# Designing a nanobody against an XRE family transcriptional regulator

The target is an XRE family transcriptional regulator from Bacillus.

Target sequence: MMVLDTEKVKALRTQLGFSQSYVAENVGYRNKSIYCNLELGNRQPSITKLVKIAKLLNVNTEEILKESV

Starting nanobody, numbered sequentially along the chain: QVQLQESGGGLVQAGGSLRVSCAASGRISSNDMMAWFRQAPGKEREFLAAMNQFRDRFYGDSVRGRFTISRDYAKNSVDLQLDGLRPEDTAVYYCAAMPPVRLGGRVYYEAYWGQGTQVTVSS

The predicted pose of the binder on its target:
Amino acid sequence: MMVLDTEKVKALRTQLGFSQSYVAENVGYRNKSIYCNLELGNRQPSITKLVKIAKLLNVNTEEILKESV
Amino acid sequence: QVQLQESGGGLVQAGGSLRVSCAASGRISSNDMMAWFRQAPGKEREFLAAMNQFRDRFYGDSVRGRFTISRDYAKNSVDLQLDGLRPEDTAVYYCAAMPPVRLGGRVYYEAYWGQGTQVTVSS
């Protein structure tokens, strides 16, 4: 099962200087806390949100996924 | 190695417009993220706009609808059109190139920054 690689997503976001609020707004989450829970691993994005996150981070979607243990 | 040089800054009255430009030399790929940031004295660097490898454009909330990013691949440059300028837009404007590095299954950015160009907006 593939899940969001939260450490890689956080690293890419911070290197670009994007706040969690900016990412949440840009990809269409209602509020920052929804995205914050994605980075904590408490929530997984829909396929639509995953694609938008990858585009914002300028990477392919498979690059921000990992195998669930 | 990539070198970035900003130009087009200056003094403008509130409500006015400026175009800042960033010329890149060296290896800038169409796959690189190109971005603009600004930093006012005593403040942290603020994201303004970016263009990704898919030619999508992203804007910070404070400048949405007022700033427009564009990229000229033939001139290897990225521009930011600054419209509706306000005194709070006064800052040093920085261009950045953020090529992704893919090494051993890891992805990270090697960020390159210009020296900045001053934009000053008088009331």
């Amino acid at each position: 099962m593939m899940v969001l690689d939260t450490e890689k997503v956080k690293a890419l976001r911070t290197q670009l200087g994007f706040s969690q609020s900016y990412v949440a707004e840009n990809v269409g989450y209602r509020n920052k806390s929804i995205y914050c829970n994605l980075e904590l691993g408490n929530r997984q994005p829909s396929i639509t949100k995953l694609v938008k996150i990858a585009k914002l981070l300028n990477v392919n979607t498979e690059e921000i996924l990992k195998e669930s243990v | 190695q990539v070198q970035l040089q900003e130009s087009g800054g200056g003094l403008v009255q509130a409500g006015g417009s400026l175009r800042v430009s960033c010329a890149a030399s060296g290896r800038i790929s169409s796959n690189d993220m190109m971005a603009w940031f600004r930093q006012a004295p005593g403040k942290e660097r603020e994201f303004l706009a970016a263009m990704n490898q898919f030619r999508d454009r992203f804007y910070g909330d404070s400048v949405r609808g007022r700033f427009t990013i564009s990229r000229d691949y033939a001139k290897n440059s990225v521009d930011l059109q600054l419209d509706g300028l306000r005194p709070e837009d006064t800052a040093v404007y920085y261009c950045a190139a953020m090529p992704p590095v893919r090494l051993g299954g890891r992805v990270y950015y090697e960020a390159y920054w210009g020296q900045g160009t001053q934009v000053t907006v008088s009331s």

All structures and binding effects described here come from computational prediction, and none was measured in a laboratory.

## CDR2 and CDR1

What happens when the binder's phenylalanine 58, in CDR2, is changed to leucine?

Result: The mutant is predicted to impair binding. Leucine keeps the hydrophobic character but gives up the aromatic ring. Neither design has a reliable placement on the target, so no contact explains the loss, and the start remains the running best.

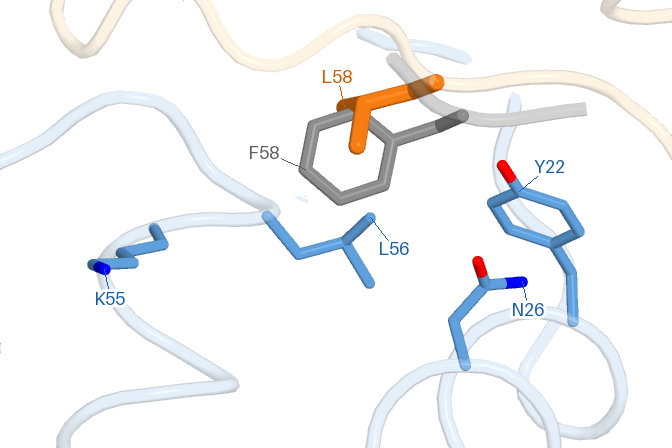
Phenylalanine 58 to leucine, with the old side chain in gray, the new in orange, and target Tyr22, Asn26, Lys55 and Leu56 in blue. Each close-up shows one of several predicted models, with close polar atoms joined by dashes; only those that persist from model to model count as bonds in the text.

How does phenylalanine 58 to serine compare with the start?

Result: Serine, too, is predicted to impair binding. The placement stays uncertain, though this small polar residue clearly offers much less surface to bury than phenylalanine.

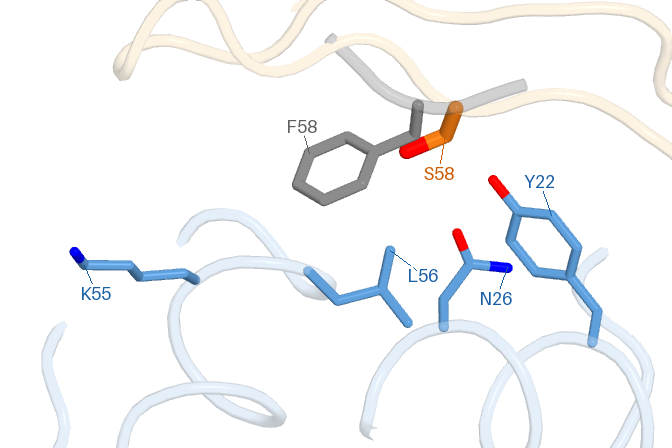
Phenylalanine 58 to serine, with target Tyr22, Asn26, Lys55 and Leu56.

What about asparagine 31 to histidine, in CDR1, together with phenylalanine 58 to lysine?

Result: The pair is predicted to impair binding. With simultaneous mutations and no dependable model of the complex, neither can be singled out.

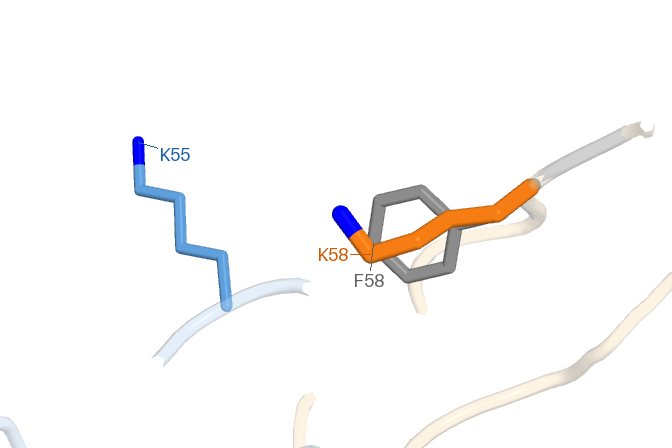
Phenylalanine 58 to lysine near target Lys55, with the old binder laid onto the new pose.

What does phenylalanine 58 to lysine do alone?

Result: It is also predicted to impair binding. The flexible, charged side chain is therefore unfavorable without His31, whose own effect remains unclear. Contacts again offer no explanation.

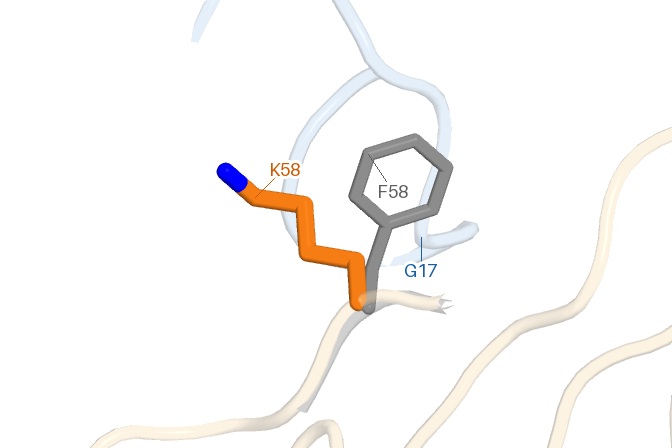
Phenylalanine 58 to lysine near target Gly17, with the old binder laid onto the new pose.

## The CDR3 loop

In CDR3, how do tyrosine 108 to proline and tyrosine 109 to threonine fare together?

Result: Predicted binding is about the same, and the start is kept. Neither design settles convincingly on the target, so this says little about what the tyrosines could contribute to a well-formed interface.

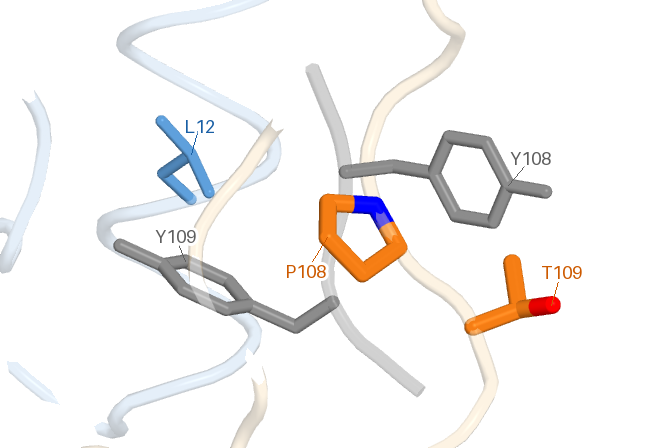
Tyrosine 108 to proline and tyrosine 109 to threonine near target Leu12, with the old binder laid onto the new pose.

What follows from glycine 105 to tryptophan in the same loop?

Result: The mutation is predicted to leave binding essentially unchanged and is not kept. Trp105 hydrogen-bonds to target Lys8 through its backbone, an interaction that does not require the large ring.

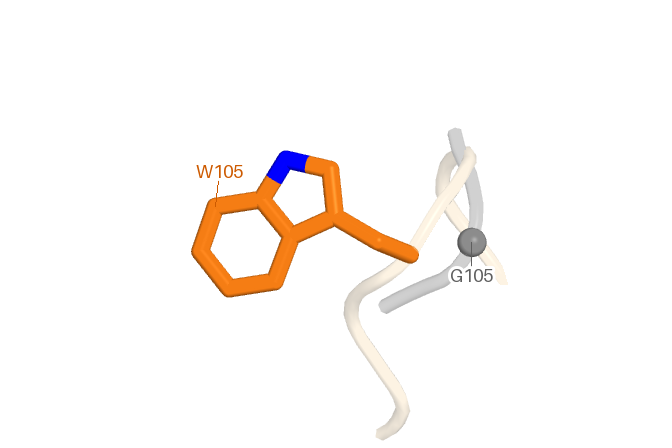
Glycine 105 to tryptophan, with no target residue close enough to be drawn.

What is the effect of methionine 98 to phenylalanine, near the beginning of CDR3?

Result: This mutant is predicted to improve binding and becomes the running best. Where the start had no clear placement, Phe98 now rests against target Leu16. A rigid aromatic ring may cover that hydrophobic side chain better than flexible methionine, helping to seat the nanobody.

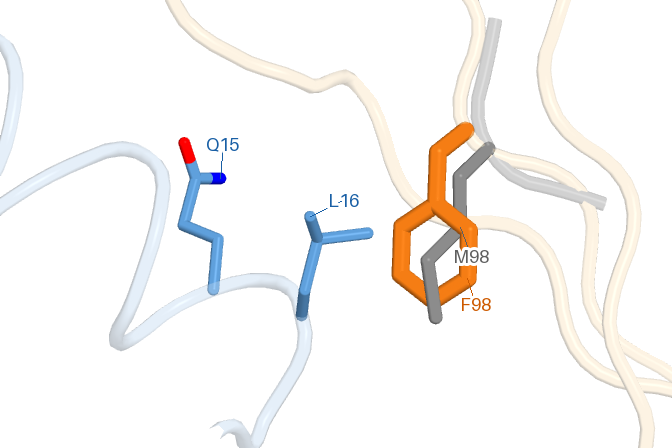
Methionine 98 to phenylalanine, with target Gln15 and Leu16.

## CDR2 and its neighbours

With Phe98 in place, what does asparagine 52 to tyrosine do in CDR2?

Result: It is predicted to impair binding severely. Asn52 hydrogen-bonds to the backbone of target Lys55 and sits against target Asn58, whereas the mutant has no reliable placement. Tyrosine is probably too large for the site and cannot put a polar group where the short amide does.

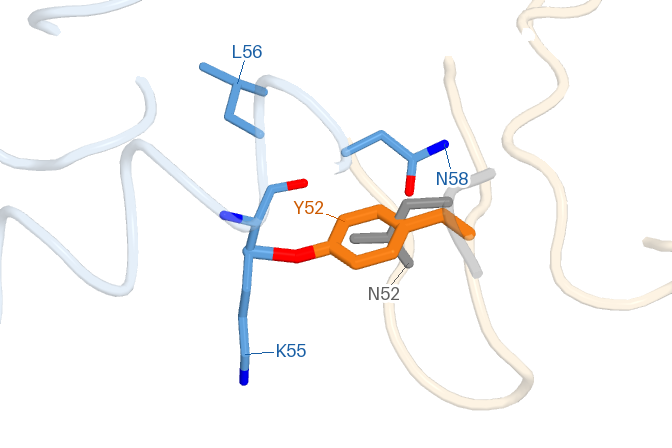
Asparagine 52 to tyrosine, with target Lys55, Leu56 and Asn58.

How does aspartate 32 to glutamate, in CDR1, compare?

Result: No appreciable change in binding is predicted, so Asp32 stays. Either acid only grazes target Asn58. Elsewhere, binder Gln53 gains a hydrogen bond to that residue's backbone and binder Val107 meets target Val59, so extra contacts do not guarantee a better prediction.

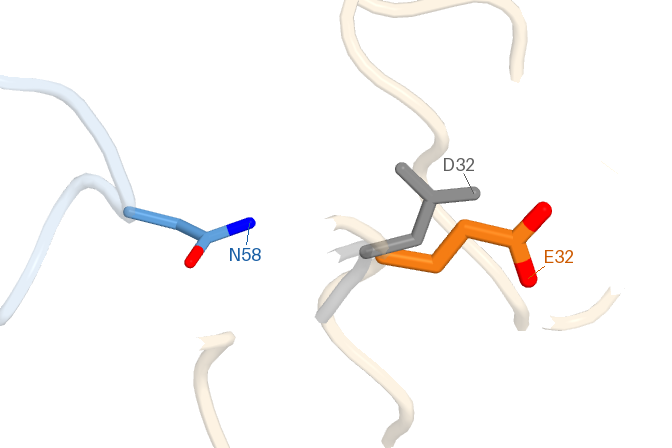
Aspartate 32 to glutamate, with target Asn58.

What does phenylalanine 58 to leucine do in the Phe98 background?

Result: Once again, it is predicted to impair binding. In the running best, binder Phe58 lies against target Asn26 and Leu56, but with leucine the placement becomes uncertain. This suggests that the site needs the ring's broad, flat face as well as its hydrophobicity.

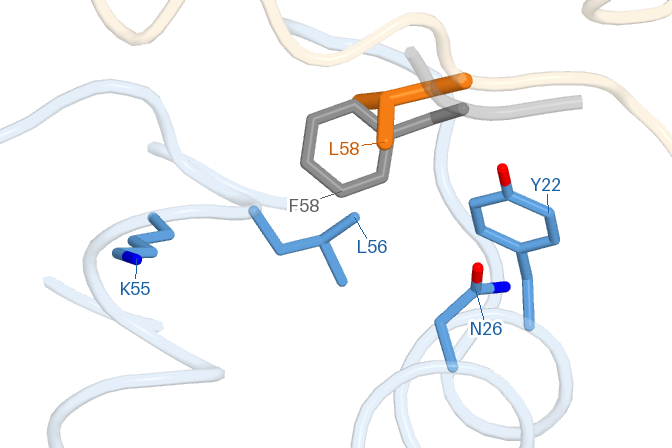
Phenylalanine 58 to leucine, with target Tyr22, Asn26, Lys55 and Leu56.

And glutamine 53 to aspartate, also in CDR2?

Result: The mutation is predicted to impair binding sharply. Gln53 hydrogen-bonds to target Asn58 through both backbone and side chain, while the mutant cannot be placed with confidence. Aspartate is shorter, charged and has no side-chain hydrogen-bond donor, any of which could disrupt that pairing.

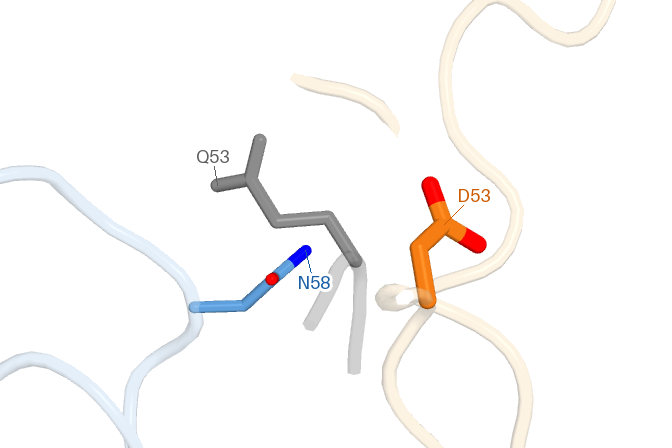
Glutamine 53 to aspartate near target Asn58, with the mutant laid onto the earlier design's pose.

What happens when phenylalanine 58 to methionine is combined with tyrosine 109 to asparagine?

Result: Together they are predicted to impair binding. Met58 keeps target Leu56 but loses Asn26. Tyr109 covers target Leu12, Gln15 and Leu16 and hydrogen-bonds to Gln15 and the Leu57 backbone, whereas Asn109 merely brushes Gln15.

The nanobody shifts, gaining some contacts, such as binder Phe37 with target Leu16, but losing others, including the salt bridge from binder Arg102 to target Glu63. Both mutations remove an aromatic ring, and their shares of the loss cannot be separated.

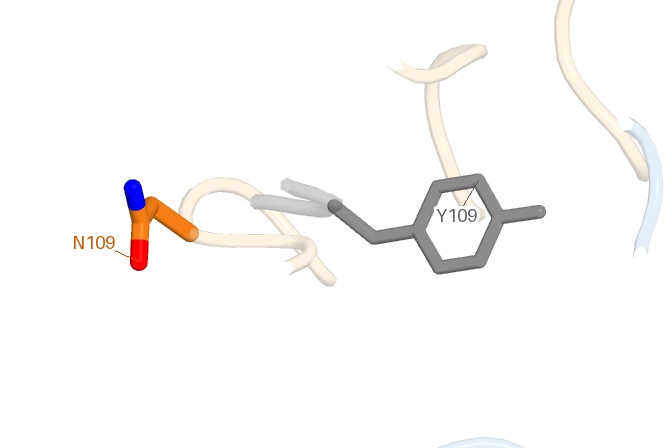
Tyrosine 109 to asparagine, with the old binder laid onto the new pose and no target residue close enough to be drawn.

## The loops facing the target's helices

How does valine 107 to leucine, in CDR3, change the picture?

Result: It is predicted to improve binding greatly, and this mutant becomes the running best. Val107 touches target Lys8 and Leu12, while Leu107 keeps only Leu12, and binder Gly105 loses its backbone hydrogen bond to Lys8.

Meanwhile, binder Gln53 and Tyr109 gain hydrogen bonds to the backbone of target Asn58, and binder Phe54 meets target Val59. The longer side chain may fit Leu12 in a way that seats the other residues better, although its own contacts do not explain so large a gain.

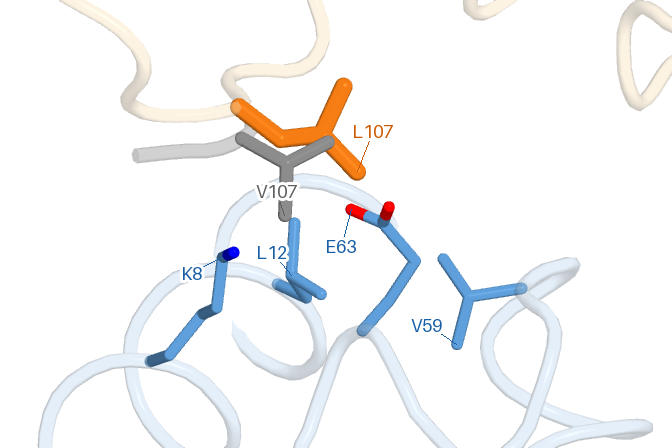
Valine 107 to leucine, with target Lys8, Leu12, Val59 and Glu63.

With Phe98 and Leu107 both present, how does asparagine 52 to tyrosine fare?

Result: As before, it is predicted to impair binding severely. The mutation removes the amide that meets the target's Lys55 backbone and Asn58, and the complex again becomes uncertain. The new background apparently makes no room for the ring.

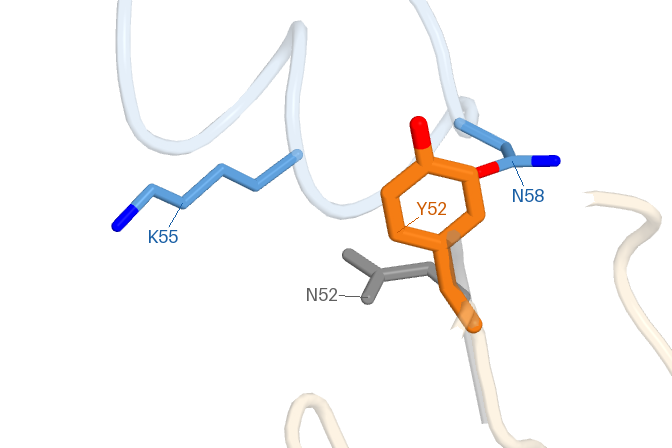
Asparagine 52 to tyrosine near target Lys55 and Asn58, with the mutant laid onto the earlier design's pose.

What comes of methionine 33 to isoleucine, in CDR1?

Result: Isoleucine is predicted to impair binding substantially. Both residues touch target Leu16 and Asn58, so the contacts do not account for the difference. Perhaps unbranched methionine adapts to this space better than a side chain that branches next to the backbone.

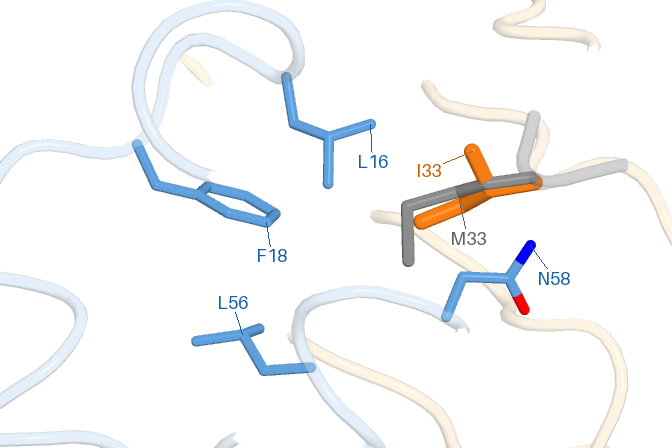
Methionine 33 to isoleucine, with target Leu16, Phe18, Leu56 and Asn58.

What do phenylalanine 54 to tyrosine and phenylalanine 58 to leucine do together in CDR2?

Result: The combination is predicted to impair binding heavily. Phe54 lies against target Lys55 and Val59, but Tyr54 only skims Asn58 and Asn60. Binder Phe58 covers target Asn26, Lys55 and Leu56, but leucine makes only glancing contact with Tyr22 and Leu56.

Binder Asn31 and Asn52 lose hydrogen bonds, and Met33 leaves target Leu16. New salt bridges, from binder Asp56 to target Lys55 and binder Arg106 to target Asp5, do not compensate. Leucine was already unfavorable alone in earlier backgrounds, so the cost of Tyr54 is unknown.

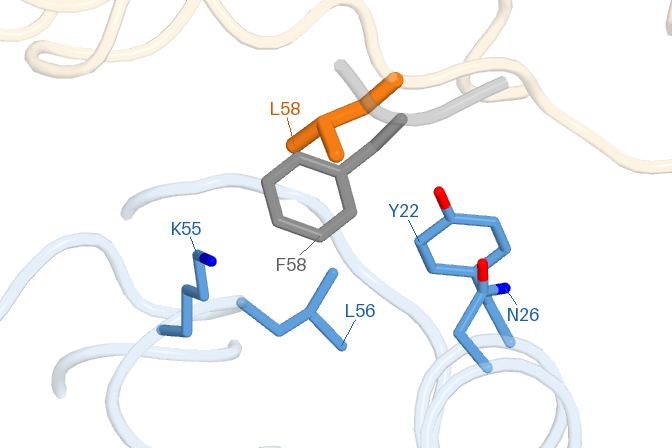
Phenylalanine 58 to leucine, with target Tyr22, Asn26, Lys55 and Leu56.

How does phenylalanine 58 to glutamine compare with the running best?

Result: This mutant is predicted to impair binding markedly. Gln58 retains target Leu56 but loses Asn26 and Lys55. Binder Tyr59 loses its backbone hydrogen bond to target Tyr22, and Leu107 leaves target Leu12. Binder Arg106 pairs with target Asp5 but also approaches the like-charged Lys8. Such widespread changes suggest that the ring at 58 helps orient the whole nanobody.

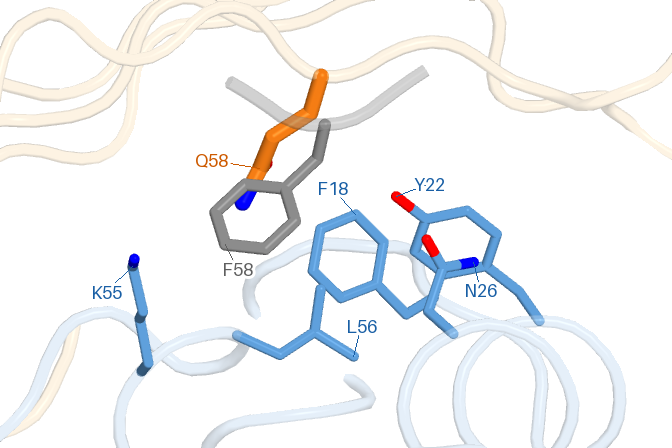
Phenylalanine 58 to glutamine, with target Phe18, Tyr22, Asn26, Lys55 and Leu56.

What about asparagine 52 to leucine?

Result: Leucine is predicted to impair binding severely, and no dependable placement remains. It is close to asparagine in size, but its side chain cannot hydrogen-bond to the backbone of target Lys55. Taken with the tyrosine mutants, this implies that the site needs both compactness and polarity.

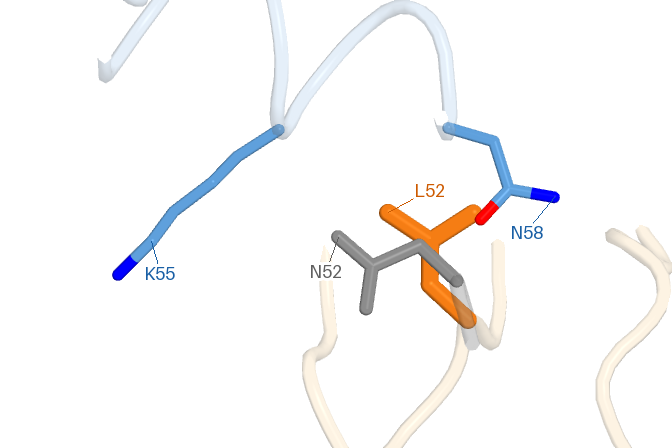
Asparagine 52 to leucine near target Lys55 and Asn58, with the mutant laid onto the earlier design's pose.

What happens with isoleucine 28 to threonine in CDR1 and proline 100 to lysine in CDR3?

Result: The pair is predicted to improve binding, and both mutations are carried forward. Position 28 has no lasting target contact before or after. Pro100 has none either, but Lys100 hydrogen-bonds to the backbone of target Asn58. Binder Gln53 gives up a hydrogen bond to that residue's side chain, and Phe54 leaves target Lys55. The new lysine bond is a plausible source of the gain, but neither mutation is tested alone.

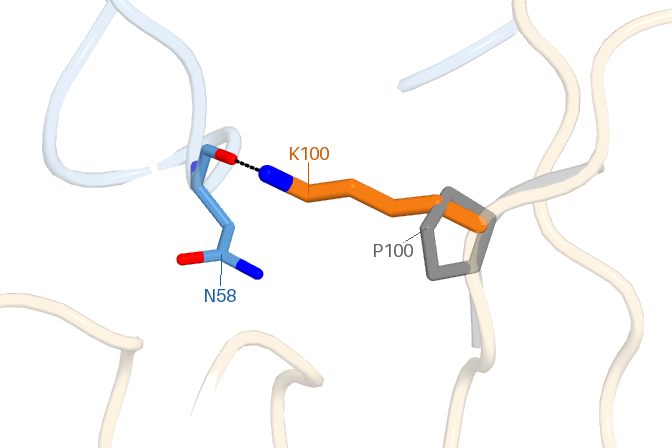
Proline 100 to lysine, with target Asn58.

## The whole interface

The best design overall carries isoleucine 28 to threonine, methionine 98 to phenylalanine, proline 100 to lysine and valine 107 to leucine. It is predicted to improve binding greatly over the start, and its interface is modelled with confidence.

Final sequence: QVQLQESGGGLVQAGGSLRVSCAASGRTSSNDMMAWFRQAPGKEREFLAAMNQFRDRFYGDSVRGRFTISRDYAKNSVDLQLDGLRPEDTAVYYCAAFPKVRLGGRLYYEAYWGQGTQVTVSS

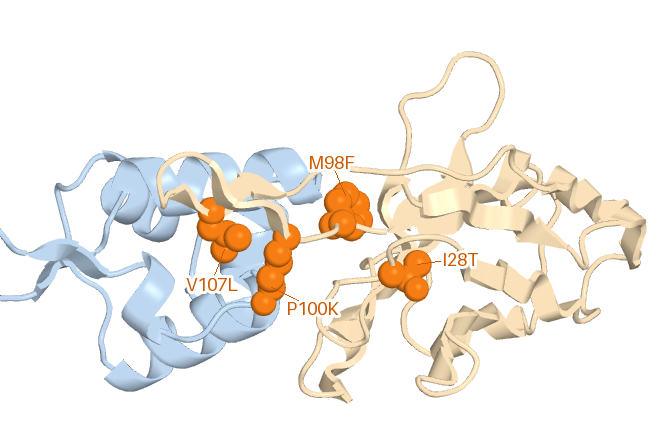
The final complex, with the target in pale blue, the binder in pale orange and the side chains that differ from the start as orange spheres.

The predictions favor hydrophobic cover for target Leu12 and Leu16, supplied by binder Phe98, Leu107, Tyr109 and Met33. Shape matters here: phenylalanine is preferred to methionine at 98, leucine to valine at 107, and methionine to isoleucine at 33. They also favor an aromatic ring at binder position 58, against target Asn26, Lys55 and Leu56, since every replacement tried fares worse.

Around target Asn58, the predictions favor well-placed hydrogen-bonding groups. The compact amide of binder Asn52 reaches the Lys55 backbone, while Asn31, Gln53, Lys100 and Tyr109 bond to Asn58 itself. Binder Phe47 against target Phe18 and Tyr22, and the salt bridge from Arg102 to target Glu63, add support, though neither position is tested. Binder Asp61 remains near the like-charged target Glu25, at unknown cost.

The predictions argue against a bulky or nonpolar residue at binder position 52, aspartate at 53, isoleucine at 33 and loss of the ring at 58, even when new salt bridges form elsewhere.